Editing a nanobody against a LuxR-type helix-turn-helix protein

An asparagine sits in a short loop between two helices, its amide able both to give and to accept hydrogen bonds, with leucine and valine as neighbours. It belongs to our target, an HTH luxR-type domain-containing protein from Alphaproteobacteria.

Target sequence: MDIHANGVRRHVDSTDRDSVNAAHLTPAQVRVMHGVRSGMLNRQIAEDLGIAEATVKAHMTALMRKLNVRNRTQVAIMAQSLAELQ

Starting nanobody: AVQLQASGGGFVQPGGSLRLSCAASGFTFSLYIAGWFRQAPGKEREFVSSINVVTGTTNYADSVKGRFTISRDNSKNTVYLQMNSLRAEDTATYYCAKKALSPEGVKPEYWGQGTQVTVSS

This is the structural model for those sequences.
């Protein structure tokens, strides 16, 4: 299932097609999320991952959509809440 | 096993209101995203609304903004869709879904059986 955070509807696969695991965070998105939790700037995350800062921004955008949140602060809240489950 | 159950549908006149509920059994996750979707006969299923139960962030399809409100109760596991000012084009089978969140990322999503909403004079 593809739950859209901002109400802009991408085509959601039919229920008969199992609309789906497309919303899984990628390993890169998980690493960006952990960097945000640690208080790292996008530049610092980019350095740690060996990627461009623009790429980190793209991951942040996708991460916010997948987590159904609107900003970096909410990503940090989500990251902290998820870490506390452990 | 996880089972979601959508309920609260029915027959209503245009301008009327209905409140849908999505109850869950076997769903033990406290951190999740819940959503409502609908499908009219001969049409593709479309997004209606979603809520992130951790942050309270909500989203709505443009066609329902200002008329529908997604919410949850304080005891968790039950998500509601308040539908006001209903129109004939809101006629559809409504489905709820939950997507559990985990420290390693987003978990698979779970779907409920649908509930029929019919808006007709």
């Amino acid at each position: 299932m593809d739950i859209h955070a901002n109400g802009v509807r991408r085509h959601v696969d039919s229920t008969d097609r199992d609309s789906v695991n497309a919303a899984h965070l990628t390993p890169a998105q998980v690493r960006v999320m952990h960097g945000v939790r640690s208080g790292m700037l996008n530049r610092q995350i980019a350095e740690d991952l060996g990627i461009a800062e623009a790429t980190v921004k793209a991951h942040m955008t996708a991460l916010m959509r997948k987590l159904n949140v609107r900003n970096r602060t909410q990503v940090a809240i989500m990251a902290q809440s998820l870490a506390e489950l452990q | 096993a996880v089972q979601l159950q959508a309920s609260g549908g029915g027959f209503v006149q245009p301008g009327g209101s209905l409140r849908l509920s999505c109850a869950a059994s076997g769903f033990t996750f406290s951190l999740y995203i819940a959503g409502w979707f609908r499908q009219a006969p001969g049409k593709e299923r479309e997004f209606v609304s979603s809520i992130n139960v951790v942050t309270g962030t909500t989203n709505y399809a443009d066609s329902v903004k200002g008329r529908f409100t997604i919410s949850r109760d304080n005891s968790k596991n039950t998500v509601y869709l308040q539908m006001n000012s209903l129109r004939a084009e809101d006629t559809a089978t409504y489905y709820c879904a939950k997507k559990a969140l985990s420290p390693e990322g987003v978990k698979p999503e779970y779907w409920g059986q649908g509930t029929q909403v019919t808006v007709s004079s």

Every structure here is computed, and effects on binding are judged from those models rather than measured. Numbering runs sequentially along each chain, and edits are always to the nanobody. The parent sequence is the best design so far; at first it has no reliable pose, so its contacts are unknown.

1. What does an aromatic ring in CDR2, N52→F, do for us? It is predicted to be harmless, but brings no gain. The pose remains uncertain, and we keep N52.

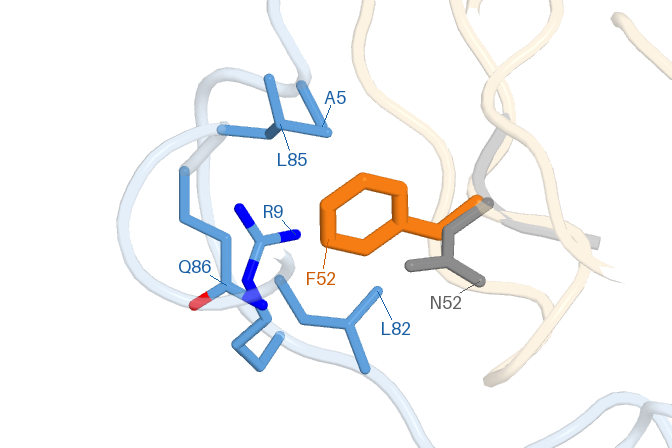
N52→F, overlaid on the new pose, with the old side chain gray, the new one orange and target R9, L82 and L85 blue. Dashes in these pictures mark polar contacts in a single prediction; the discussion ignores those that don't recur across predictions.

2. Suppose CDR1 takes I33→N while CDR3 takes K99→I, V106→I and P108→T? The set is predicted to be harmful. Without a trustworthy pose, contacts cannot tell us why.

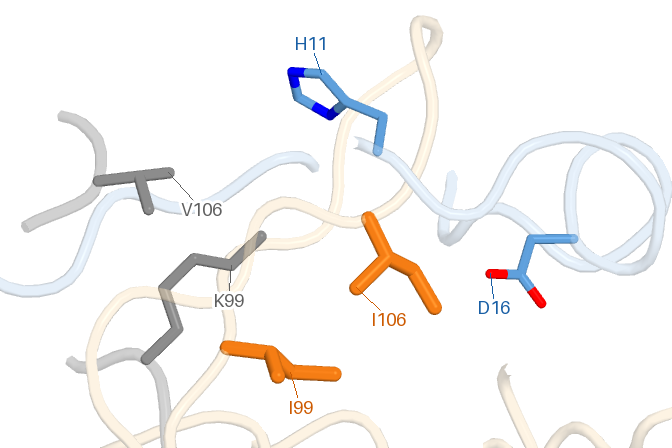
V106→I and K99→I, overlaid near target H11 and D16.

3. Would a rigid proline and a positive charge, I33→P and N52→R, suit the target? The prediction is that they are harmful, again with no settled interface to explain it.

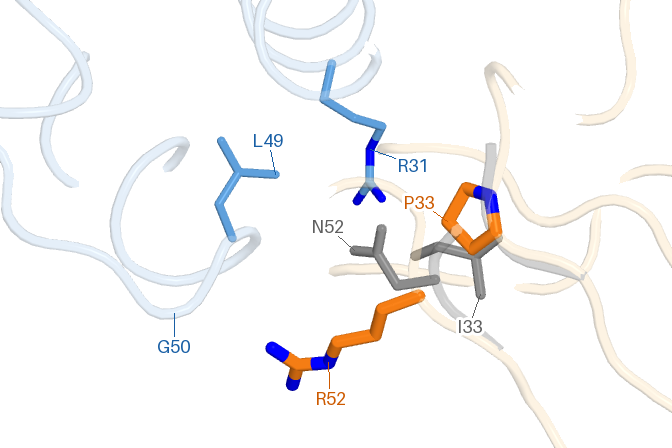
I33→P and N52→R, overlaid near target R31, L49 and G50.

4. How about S50→L, trading a small hydroxyl for a hydrophobic branch in CDR2? This is predicted to be harmless, leaving matters much as they were. S50 stays.

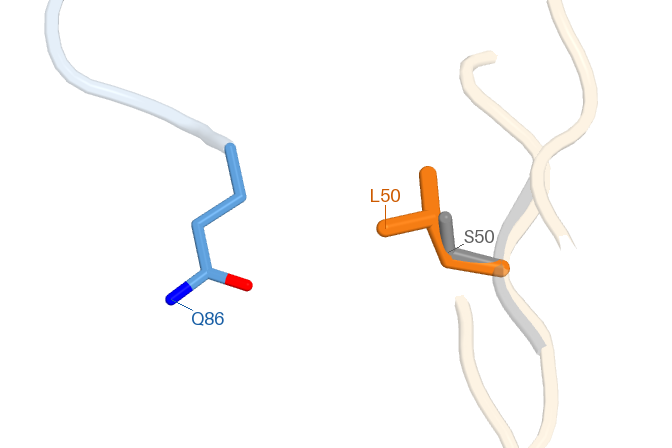
S50→L, overlaid near target Q86.

5. What if CDR1 becomes more polar with L31→N, and CDR2 less so with N52→M? The pair is predicted to be harmful, and the nanobody's placement is still unresolved.

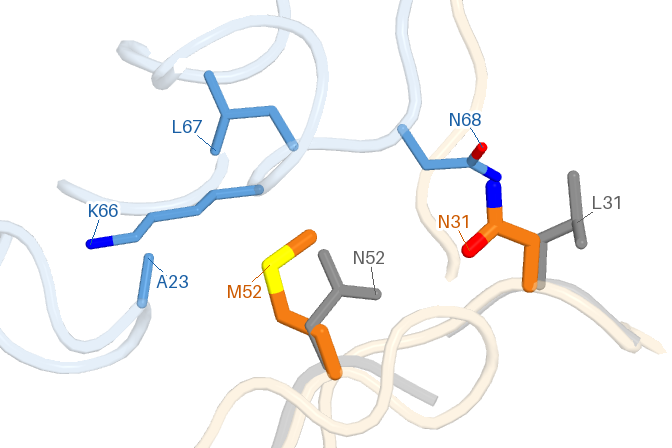
N52→M and L31→N, overlaid near target K66, L67 and N68.

6. What do you expect from T55→V and N59→Y in CDR2, with S102→D and P103→L in CDR3? Together they are predicted to be helpful, and all enter the parent sequence. A definite pose appears. Y59 lies against target N6, N68 and R70 and hydrogen-bonds to the V69 backbone. V55 meets target I77 and M78, while L103 rests on target L82, which D102 only grazes. The added hydrophobic surface probably suits this helix, though no single edit can claim the gain.

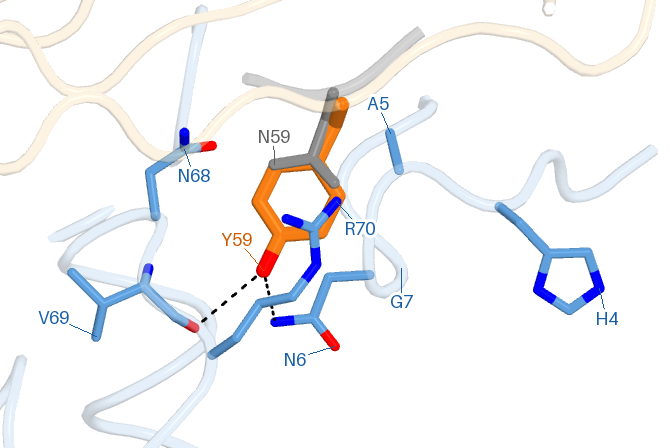
N59→Y beside target N6, N68, V69 and R70.

7. V55 covers target I77 and M78, E109 skims target V20, and S30 has no lasting partner. What follows from S30→M, V55→T and E109→L? They are predicted to be very harmful, and the pose becomes unreliable. Returning a hydroxyl to the hydrophobic contact at 55 is one plausible cause.

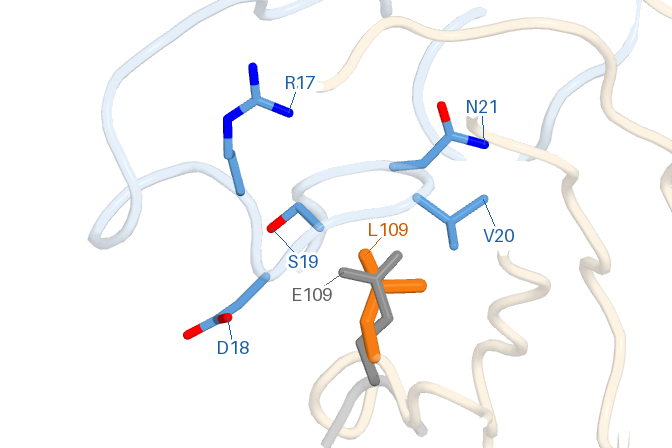
E109→L, laid onto the earlier pose near target S19, V20 and N21.

8. V54 leans on target M78. Does one extra carbon, V54→I, matter? It is predicted to be harmful. I54 still meets M78, but the nanobody shifts and K99 reaches target N21. Perhaps the larger side chain fits only by displacing its neighbours.

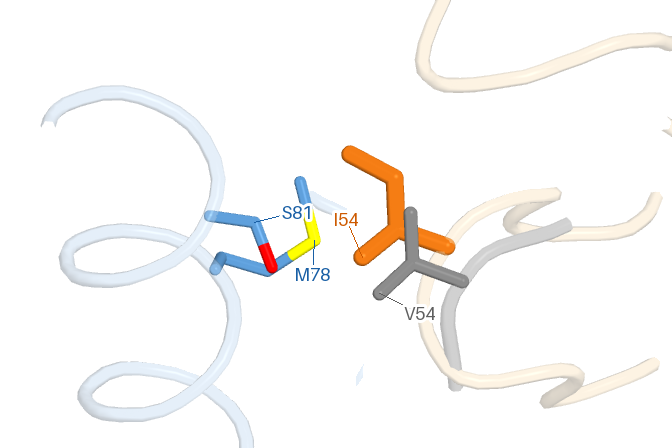
V54→I beside target M78 and S81.

9. N52 hydrogen-bonds to the backbone of target L67 and sits against N68. What happens with N52→S? This lone edit is predicted to be severely harmful, leaving no dependable pose. Serine is polar too, but is probably too short to stand in for the amide.

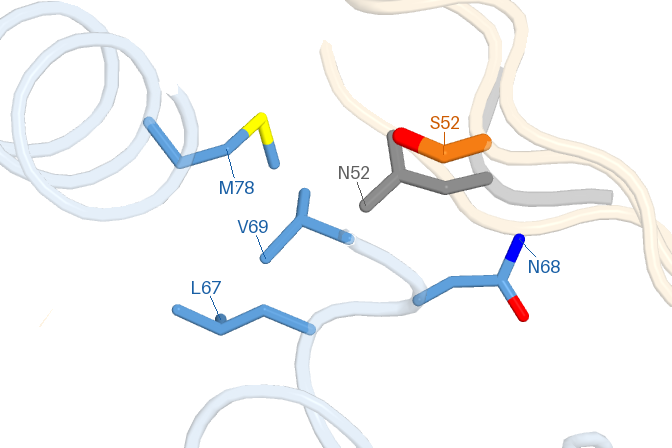
N52→S near target L67, N68 and V69.

10. L31 contacts target S81, L82 and L85; I33 contacts target L67 and N68; K99 brushes target A22 and A23. How do L31→I, I33→N and K99→I fare? The combination is predicted to be very harmful. The pose loses definition, possibly through disturbed CDR1 packing, but we cannot divide the blame.

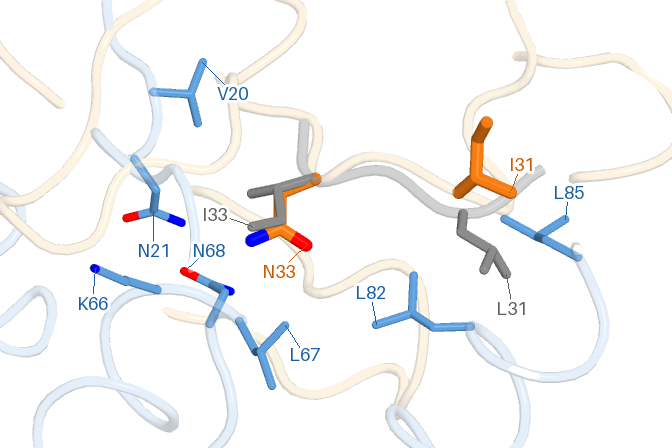
L31→I and I33→N, laid onto the earlier pose near target L67, N68, L82 and L85.

11. S50 now hydrogen-bonds to target N68, and D102 just reaches target L82. What of S50→L with D102→S? These edits are predicted to be harmful, and no clear pose remains. Losing the bond to N68 may contribute.

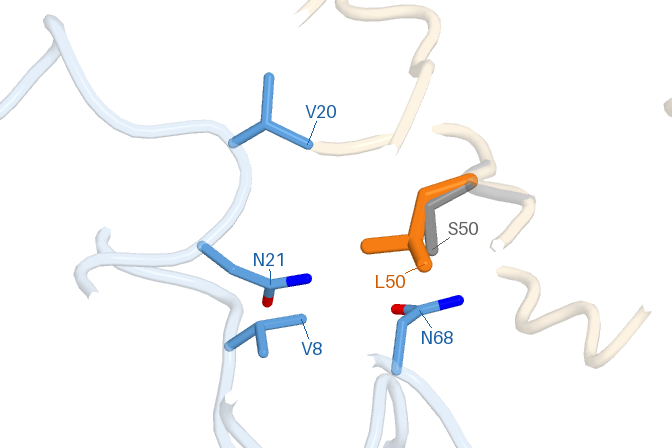
S50→L, laid onto the earlier pose near target V20, N21 and N68.

12. D102 and E109 lightly touch target L82 and V20 respectively, while K107 has no regular contact. What if we remove these charges with D102→S, K107→V and E109→L? That is predicted to be helpful, and the parent sequence takes all three. In a shifted pose, L109 settles on target V20, V107 brushes target H24, and S102 stays marginal. T57 also gains packing and a backbone hydrogen bond with target N68. Leucine plausibly suits the nonpolar V20 better than glutamate does.

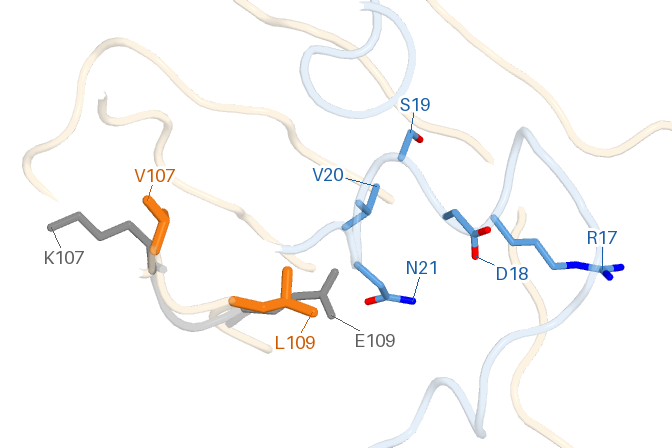
E109→L and K107→V, with target S19, V20 and N21.

13. I33 rests on target L67 and N68, and P108 has no consistent partner. Where do I33→S and P108→T lead? They are predicted to be helpful, and both are kept. S33 hardly reaches N68, but the nanobody moves: L31 leaves target S81, L82 and L85, while Y32 meets target L67 and M78 and hydrogen-bonds to the K66 backbone. A smaller residue at 33 or a freer CDR3 may permit this reseating.

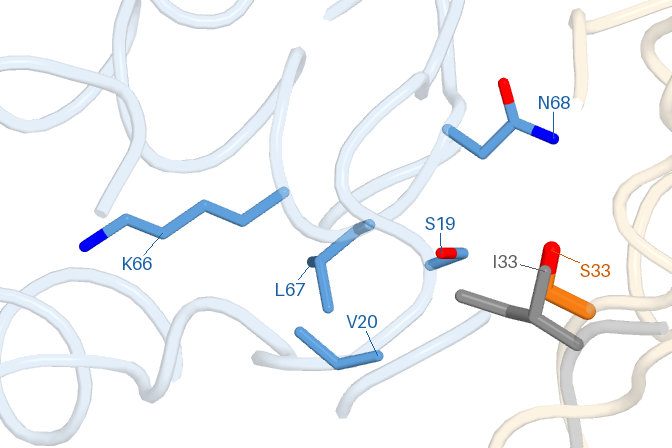
I33→S near target K66, L67 and N68.

14. Y59 holds the target's N68 to R70 loop, V107 lies along target A22 to H24, and L109 contacts target S19 and V20. What would Y59→S, V107→Y and L109→M do? The predicted effect is strongly harmful. Y107 adds a hydrogen bond to the target K66 backbone, but S59 and M109 make only faint contact, and S50 and N52 lose contacts with target N68. Removing the ring at 59 may loosen CDR2 as a whole.

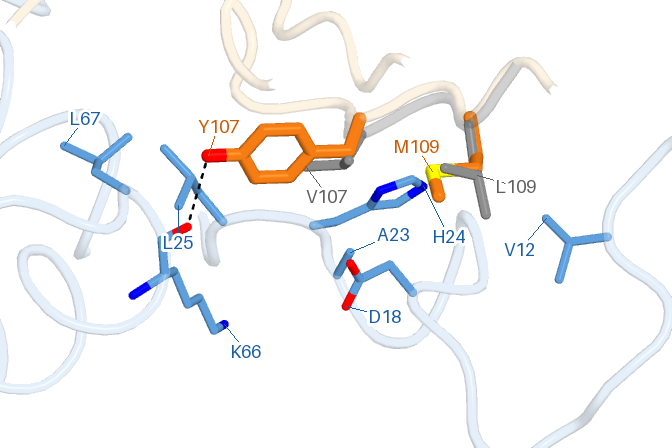
V107→Y and L109→M, overlaid near target A23, H24 and K66.

15. Y32 and V54 share target M78, while L101 and L103 share target L82. How does the interface take Y32→I, V54→S, L101→I and L103→Y? These are predicted to be very harmful, with no credible pose. Reshaping so much hydrophobic packing, and losing Y32's hydrogen bond, probably costs too much.

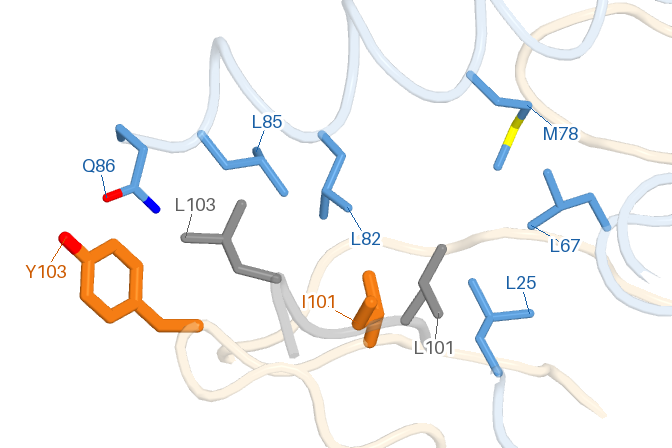
L103→Y and L101→I, laid onto the earlier pose near target L25, L82 and Q86.

16. F29 touches target L85, K99 forms a salt bridge with target D16, L103 meets target L82 and Q86, and V107's backbone hydrogen-bonds to target H24. What about F29→G, K99→I, L103→A and V107→P? This trial is predicted to be highly harmful, and the pose becomes uncertain. Smaller side chains, the lost charge and proline's missing backbone NH could each contribute.

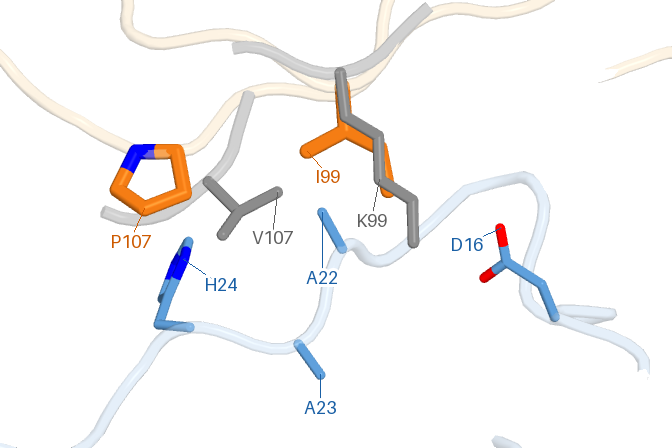
V107→P and K99→I, laid onto the earlier pose near target D16, A23 and H24.

17. S50 still hydrogen-bonds to target N68. What does S50→L do in this parent sequence? Here it is predicted to be helpful, and we keep it. L50 nestles against target V20 and N68. As the pose adjusts, F37 reaches V20, and N52 and Y59 gain hydrogen bonds to the N68 backbone. Given trials 4 and 11, the benefit seems to depend on context; perhaps the smaller S33 leaves room and takes over the bond to N68.

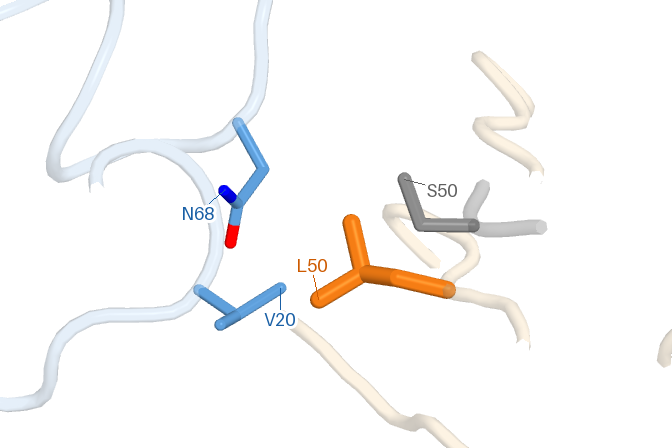
S50→L beside target V20 and N68.

18. S33 hydrogen-bonds to target N68, while Y59 lies on target N68 and R70 and bonds to that loop's backbone. What if we restore the originals, S33→I and Y59→N? The reversal is predicted to be harmful. N59 and T57 bond to N68, but I33 only skims target K66 to N68, and Y32 and N52 lose their bonds to the K66 and N68 backbones. Added bulk at 33 or the missing ring could be responsible.

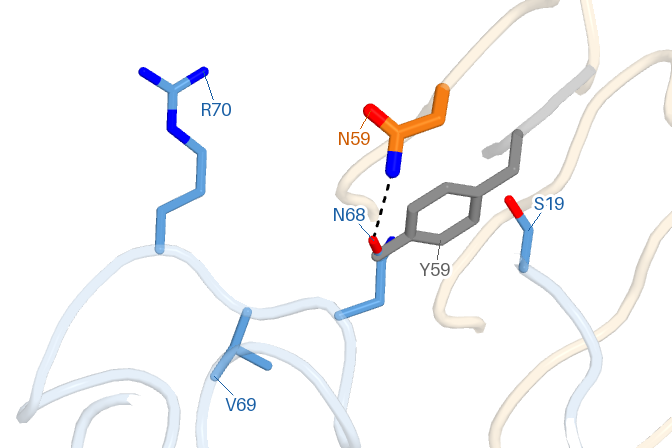
Y59→N near target N68, V69 and R70.

The best design comes from trial 17 and carries I33→S, S50→L, T55→V, N59→Y, P103→L, K107→V, P108→T and E109→L. It has a confidently modelled interface and is predicted to bind far better than the start.

Final sequence: AVQLQASGGGFVQPGGSLRLSCAASGFTFSLYSAGWFRQAPGKEREFVSLINVVVGTTYYADSVKGRFTISRDNSKNTVYLQMNSLRAEDTATYYCAKKALSLEGVVTLYWGQGTQVTVSS

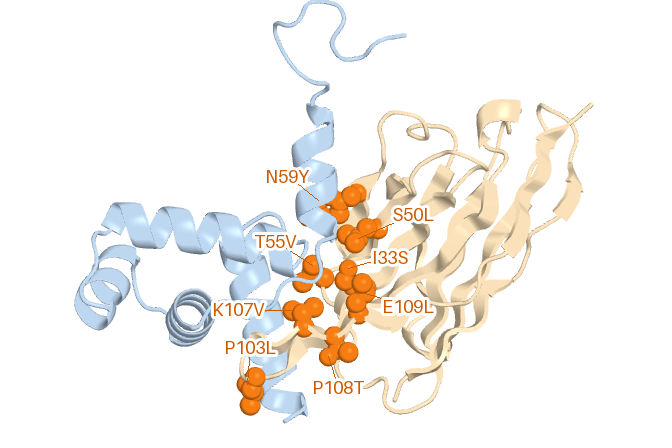
The final complex, with the target pale blue, the nanobody pale orange and changed side chains as orange spheres.

So what does this target want? Around its N68 loop, the predictions favor a mix of hydrogen bonds and packing from the binder: asparagine at 52, tyrosine at 59, and a small serine at 33 alongside leucine at 50. Along the target helix from Q74 to L85, they favor fitted hydrophobic side chains: binder V54, V55, L101 and L103, with the rings of F29 and Y32. Near target V20 to H24, they favor nonpolar residues at binder 107 and 109, supported by framework F37 and F47.

Single edits give the clearest evidence, at binder positions 50, 52 and 54; the rest is inferred from contacts and grouped edits. The predictions argue against shortening N52 or enlarging V54 and, less directly, against removing the ring at 59, replacing K99 with isoleucine or putting proline at 107.